# Refining a minibinder against a HicB antitoxin

The starting design is a 67-residue minibinder that lays a strand, a helix and neighbouring loops against a type II toxin-antitoxin system HicB family antitoxin from Weissella.

Target sequence, possibly a single domain: MSANNERVYDVIVHMDEDGAWAEVPAMQGLYAQGEGFYGAVASVQEAVENYLQTSDEVSISENVEREELERNLGPNEHLATIVFDMAKFKKRNSKAVRKNVTVPGYLVEIAKENGDSLSEILAHALEQKYRLI

Starting binder: EYYNYTLEIDKKGNILKIKSEKADEPVIEPPTKKGDRAIATIQIKSKKPSKKLIKKIIKDLLKLLNQ

Co-folded model of the target and the binder:
């Protein structure tokens, strides 16, 4: 099992005569145009980030096999790769929620003696349990 | 220097709306269906998208409408 926090998306860059643009096979209908090869990649990365901020993650499909994409490339089409950190994205877009919990008193005193925040400890423990860090 | 390019079509592929607006921030909306019409907004760094990109957007919008 690889690191659960990273998602890799292959990108097809089209180097057309009147502009460079990119699409993401795993995200049907997501495209962006930029200046040259790298501009198109940067633009589509912004598009992916924008899409994920405004949508539930349900619409993201599994990547098509890279070898299949390579076989099906046409003239002036090139592969690129973007890497997206899902844990960092979820953390950045999540609001804190108040929850009432009961904790053994001796643990509360230990945390107090060490100047520790119970909410920070809880968040970290959840992140570790679910392999988000 | 960003432009938000919006394209809306009907089921026959007739273009119902074309809009290119200069924007301070890129806005990207994937193709969506609204009744018998489909619309998409894309980010571009020029006033006009490439012709092949326009054809791709129209193809995807028609595919959405004919599902």
């Amino acid at each position: 099992m690889s690191a659960n926090n990273e998602r890799v998306y292959d990108v097809i860059v089209h180097m057309d005569e009147d502009g460079a643009w990119a699409e993401v096979p795993a995200m049907q209908g997501l495209y962006a145009q930029g200046e040259g090869f790298y501009g198109a990649v940067a633009s589509v990365q912004e598009a992916v980030e924008n899409y994920l901020q405004t949508s539930d993650e349900v619409s993201i499909s599994e990547n098509v096999e890279r070898e299949e994409l390579e076989r099906n490339l046409g003239p002036n089409e090139h592969l690129a790769t973007i890497v997206f950190d899902m844990a960092k994205f979820k953390k950045r877009n999540s609001k804190a929620v108040r929850k009432n919990v009961t904790v053994p008193g001796y643990l509360v005193e230990i945390a107090k003696e060490n100047g520790d925040s119970l909410s920070e400890i809880l968040a970290h423990a959840l992140e570790q349990k679910y392999r988000l860090i | 220097e960003y432009y938000n390019y919006t394209l809306e079509i009907d089921k026959k592929g007739n273009i119902l709306k074309i809009k290119s607006e200069k924007a301070d921030e890129p806005v990207i909306e994937p193709p969506t269906k609204k009744g018998d019409r489909a619309i998409a907004t894309i980010q571009i760094k020029s006033k006009k998208p490439s012709k092949k990109l326009i054809k791709k957007i129209i193809k995807d919008l028609l595919k959405l409408l004919n599902q």

The binder's helix covers the target's sheet around W21 and Y31, its fourth strand runs beside the target's Y31 and Q33, and a loop reaches the target's helix at A47 and Y51. All structures and binding changes here come from computation, with nothing measured in the lab. Each design makes replacements in the current lead, initially this starting binder.

## The proline loop and the sheet face

Swap in P30->Q and the binder is predicted to bind much like the current lead. Glutamine rests against the target's Y51 as proline does, so this contact does not seem to require the ring. The lead stays.

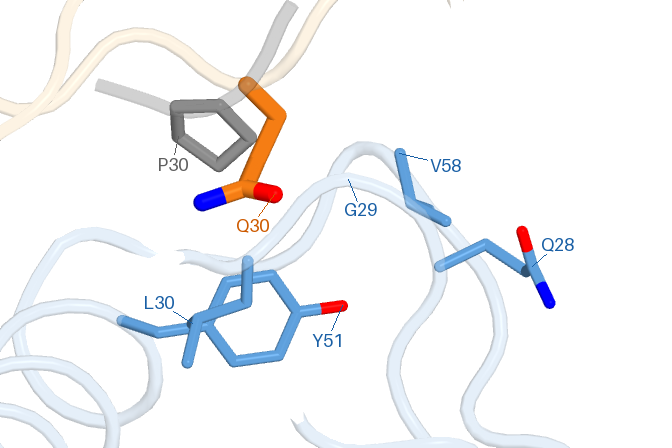
P30->Q near the target's L30 and Y51, with the old side chain gray, the new one orange and target residues blue. Dashes in these pictures mark polar contacts in a single prediction; the description keeps to bonds found in a majority of the models.

Owing to P30->A and P31->V, the modelled complex weakens. The prolines touch the target's Y51 and G29, whereas the variant cannot be placed reliably. Losing both may loosen the loop, but their effects are not separated.

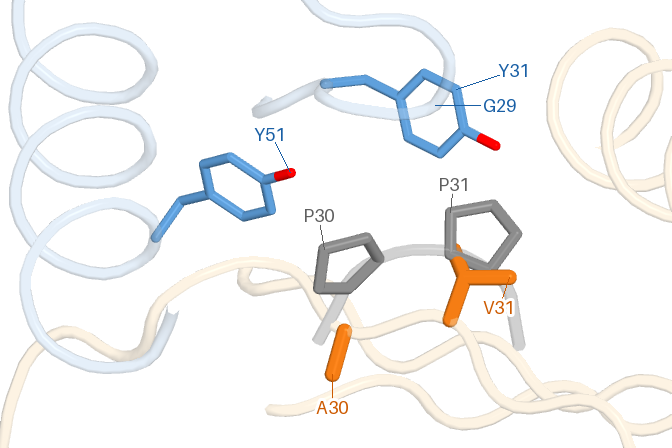
P30->A and P31->V, overlaid on the lead's pose near the target's G29, Y31 and Y51.

The predicted outcome of Q43->V with K56->L is a less stable complex. The binder's Q43 only grazes the target, while K56 lies on the target's W21 and Y31 and forms a salt bridge with E23. Leucine cannot supply that charge, a possible cause, though the new pose is uncertain.

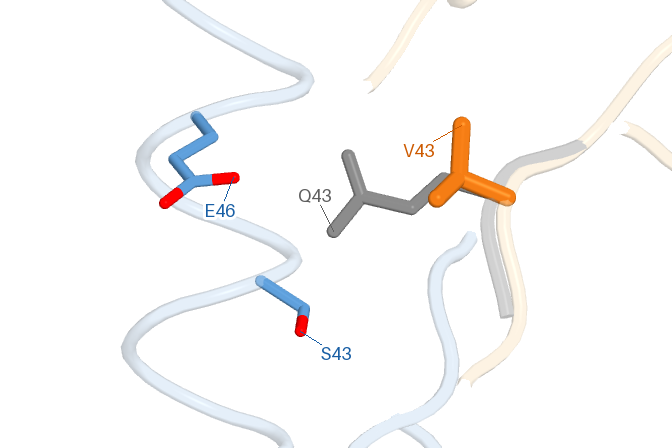
Q43->V, overlaid on the lead's pose beside the target's S43 and E46.

Swap in S50->E and I57->F and we expect a weaker binder. The serine hydrogen-bonds to the target's D16 and sits against D18, while the isoleucine touches the target's Y31. No dependable pose emerges, but glutamate beside these aspartates could be repelled, and phenylalanine may be too bulky.

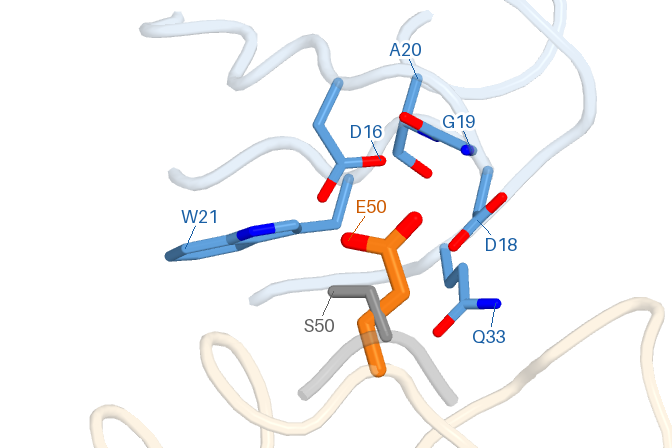
S50->E near the target's D16, D18 and Q33.

With P31->V, I42->V and K56->G, the computed complex weakens and its arrangement becomes unclear. The original residues touch the target's G29, Y31 and W21. Glycine gives up the lysine's packing and salt bridge and also favors helices poorly, though any of the replacements could contribute.

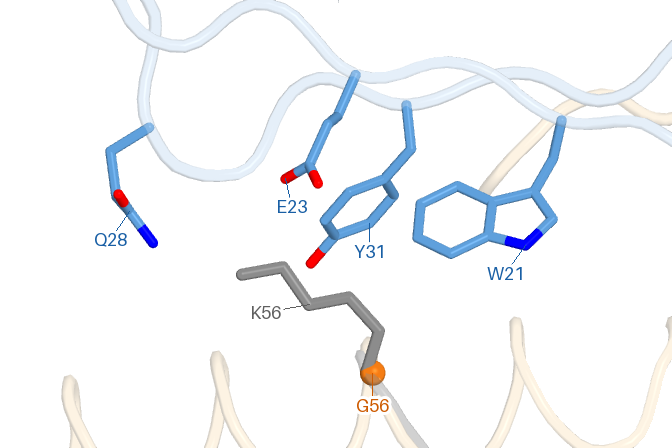
K56->G, overlaid on the lead's pose near the target's W21, E23 and Y31.

## The loops and the start of the helix

Together, I28->F and S50->A are predicted to stabilize the complex. Where isoleucine touches the target's L30 and A47, the broader phenylalanine reaches G29, L30 and Y51. Alanine gives up the hydrogen bond to the target's D16 but nestles against D18 and G19, keeping the backbone bond to Q33. The binder's P26 also gains a backbone hydrogen bond to the target's N50. Better packing may explain the gain, and both replacements enter the current lead.

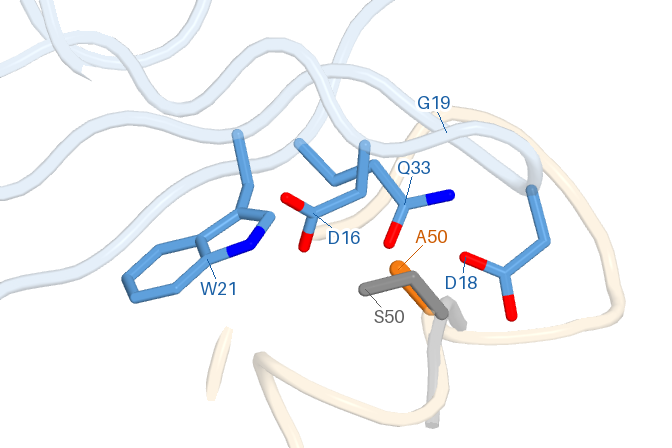
S50->A near the target's D16, D18, G19 and Q33.

Swap in P26->W and L53->K and the predicted binder is far weaker. Proline's backbone bonds to the target's N50, and leucine lies against the target's W21 and Y31. The variant has no trustworthy pose; a charge on that aromatic patch or a bulky tryptophan in the loop could be responsible.

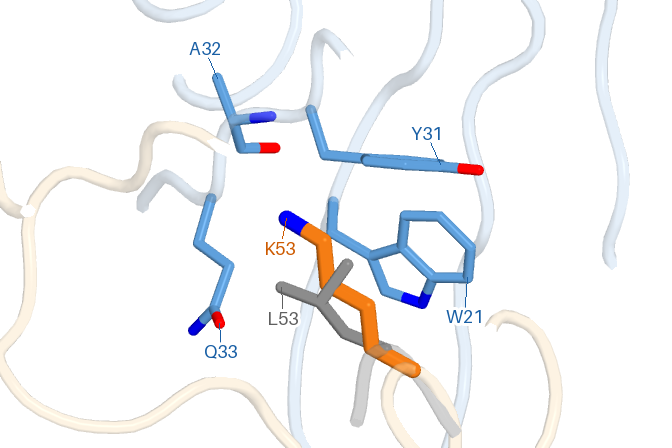
L53->K near the target's W21, Y31, A32 and Q33.

Owing to I42->H and K52->S, the modelled complex strengthens. Histidine keeps isoleucine's contact with the target's Y31 and adds a hydrogen bond to the G29 backbone. Lysine merely leans on the target's D16, whereas serine hydrogen-bonds to D16 and W21. The binder's Q43 gains a bond to the target's S43, although K56 loses its salt bridge. Well-placed polar groups seem to outweigh that loss, and both replacements carry forward.

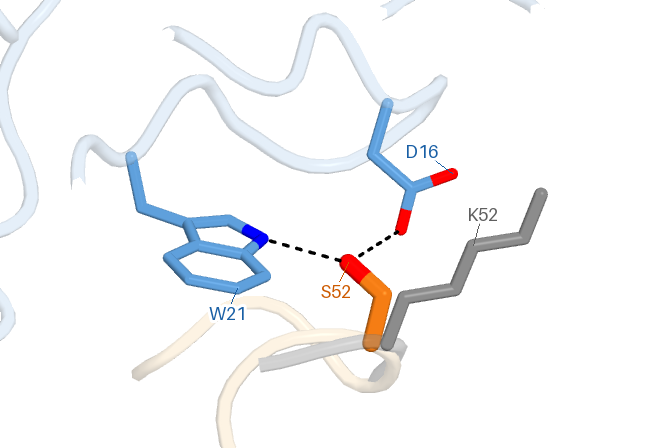
K52->S beside the target's D16 and W21.

The replacement S46->A leaves predicted stability essentially unchanged. In this comparison both serine and alanine only brush the target's Q33, so the hydroxyl appears dispensable. The current lead keeps serine.

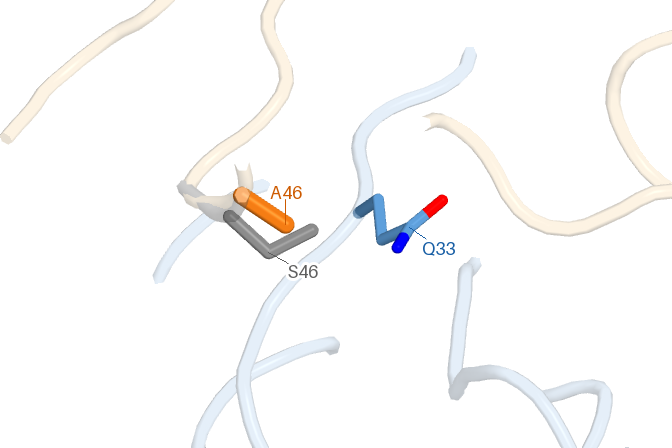
S46->A beside the target's Q33.

Swap in K48->Y, P49->A and K56->E and we expect a far weaker binder. In the lead, K48 bonds through its backbone to the target's Q33, P49 skims that residue, and K56 covers the target's W21 and Y31. The new pose is unresolved. Glutamate near the target's E23 is one plausible problem, and altering the loop is another.

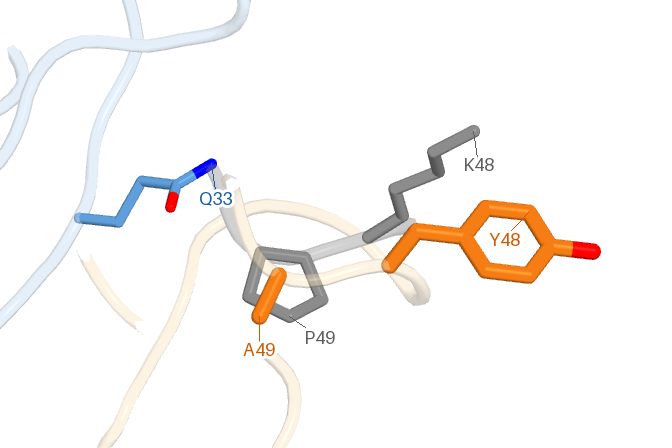
K48->Y and P49->A, overlaid on the lead's pose near the target's Q33.

With S20->L and F28->I, the computed complex weakens. Binder position 20 makes no lasting contact either way. Isoleucine touches the target's A47 instead of G29, L30 and Y51, and the binder's H42 loses its bond to G29. Although S52 gains a backbone bond to the target's D16, the result suggests that the aromatic ring matters.

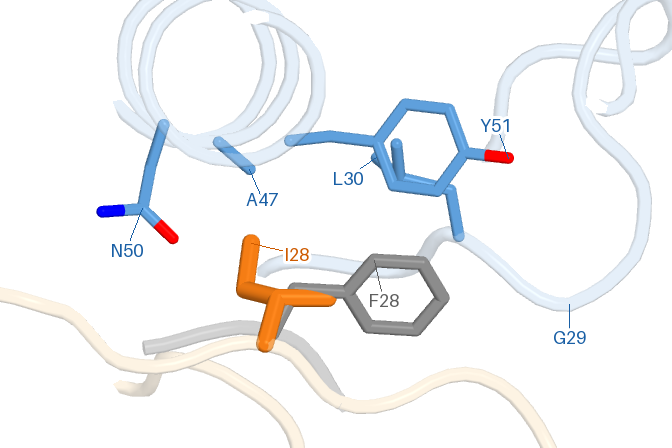
F28->I among the target's G29, L30, A47 and Y51.

## The paired strand and the helix face

On its own, Q43->P is predicted to stabilize the complex greatly. Glutamine hydrogen-bonds to the target's S43 and E46; proline instead packs against the target's A32 while preserving the backbone pairing with Q33. The binder's Y2 now meets the target's S43, and P26 meets E46 and A47, although K45 loses a salt bridge to E46. A compact, rigid residue may let the surfaces close together. This design becomes the current lead.

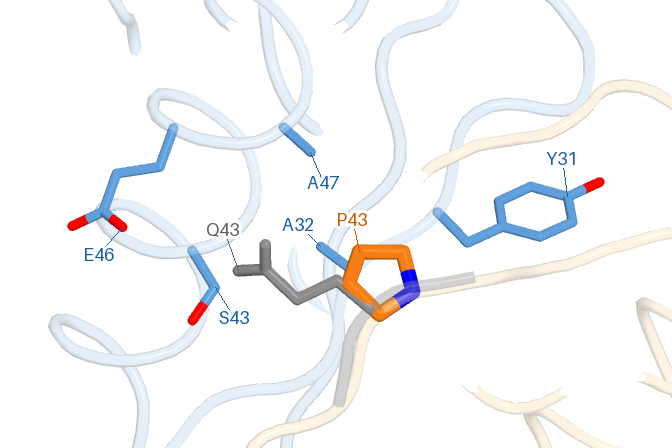
Q43->P near the target's A32, S43 and E46.

Swap in L53->F and the modelled binder ends up far weaker. Phenylalanine keeps leucine's contacts with the target's W21 and Y31 and extends to A32 and Q33, but the binder's D60 stops packing on Y31. The larger ring may wedge the helix away, so touching more residues need not help.

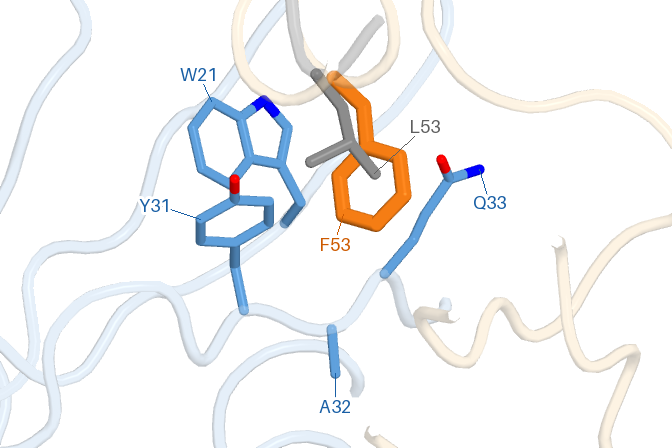
L53->F against the target's W21, Y31, A32 and Q33.

Owing to P49->N, the predicted complex weakens. Proline barely reaches the target's Q33, and asparagine adds only glancing contact with D18 and G19. Nearby, the binder's K45 loses its backbone pairing with Q33 and A50 leaves D18 and G19. Other contacts form at Q33 and D16, but proline probably holds the loop in a more useful shape.

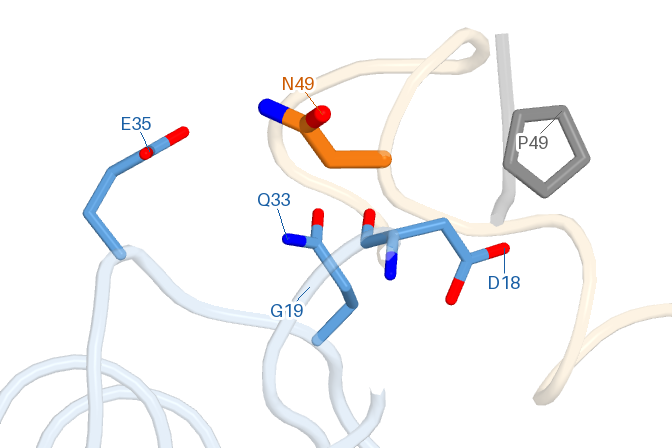
P49->N near the target's D18, G19 and Q33, with the old binder overlaid on the new pose.

The computed outcome of L53->Q is a much less stable complex, with no reliable placement. Glutamine is near leucine in size but brings a polar amide to the target's W21 and Y31. Taken with the lysine and phenylalanine designs, this suggests that the site needs both hydrophobicity and the right shape.

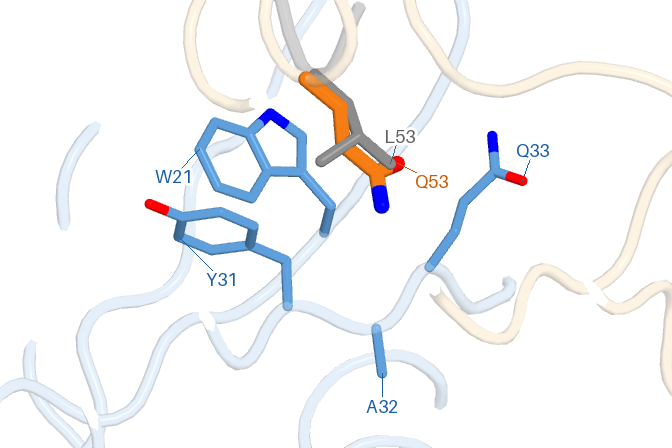
L53->Q near the target's W21 and Y31.

Swap in S52->L and K56->I and we expect a far weaker binder. Leucine cannot reproduce serine's hydrogen bonds to the target's D16 and W21, and isoleucine puts a shorter, uncharged group where lysine spans W21 and Y31. With the pose uncertain, either could be responsible.

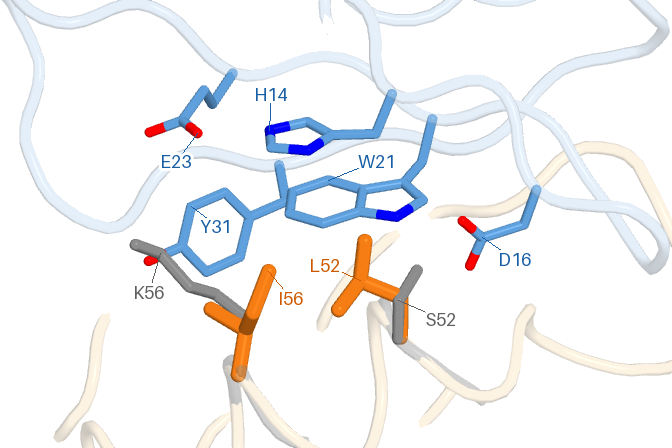
S52->L and K56->I, overlaid on the lead's pose near the target's D16, W21, E23 and Y31.

Owing to S46->A, K56->R and I58->K, the modelled complex strengthens. Arginine retains lysine's packing on the target's W21 and Y31 and restores the salt bridge to E23. Alanine drops the hydrogen bond that serine makes to the target's Q33 in this lead, and the binder's K45 leaves the target's G34. Position 58 has no persistent contact before or after. Arginine is the likeliest contributor, though it is not tested alone, and all three replacements are kept.

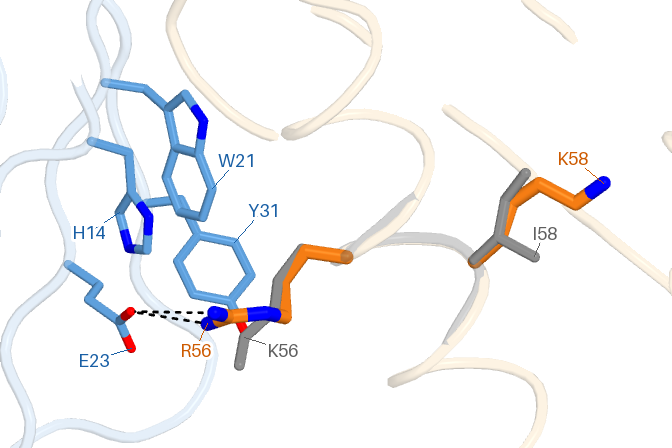
K56->R and I58->K, with the target's W21, E23 and Y31.

## What the target asks of a binder

That last design is the best overall, with a confidently modelled interface and predicted binding far better than at the start. It carries I28->F, I42->H, Q43->P, S46->A, S50->A, K52->S, K56->R and I58->K.

Final binder: EYYNYTLEIDKKGNILKIKSEKADEPVFEPPTKKGDRAIATHPIKAKKPAKSLIKRIKKDLLKLLNQ

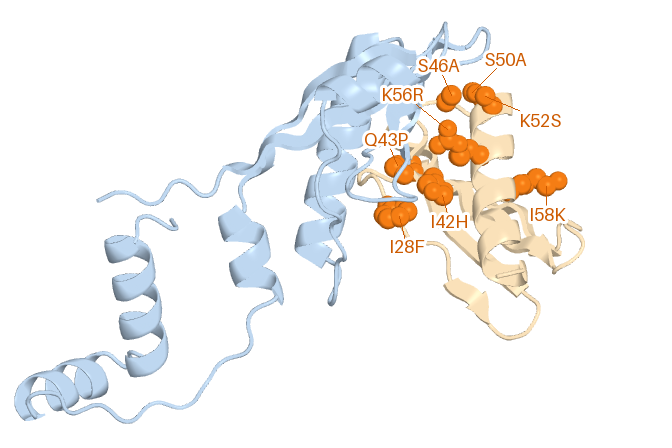
The final complex, with the target pale blue, the binder pale orange and side chains that differ from the start as orange spheres.

Over the target's W21 and Y31, the predictions favor leucine at binder position 53, flanked by I57 and D60, and a long positive side chain at 56 that can reach the target's E23. Near the target's D16 and D18, they favor small residues: alanine at 50 and a hydrogen-bonding serine at 52.

Along the target's strand, they favor histidine at binder position 42, proline at 43 and intact backbone pairing with the target's Q33, apparently supported by the binder's P49. An aromatic residue at 28 suits the target's L30 and Y51, while the binder's Y2 and P26 cover the target's helix. Binder positions 30 and 46 tolerate the single replacements tried.

The clearest things to avoid are a bulkier or polar residue at 53 and the loss of proline at 49. More tentatively, since these come from combined replacements, the predictions disfavor acidic residues at 50 or 56, an uncharged residue at 56, leucine at 52 and valine at 31.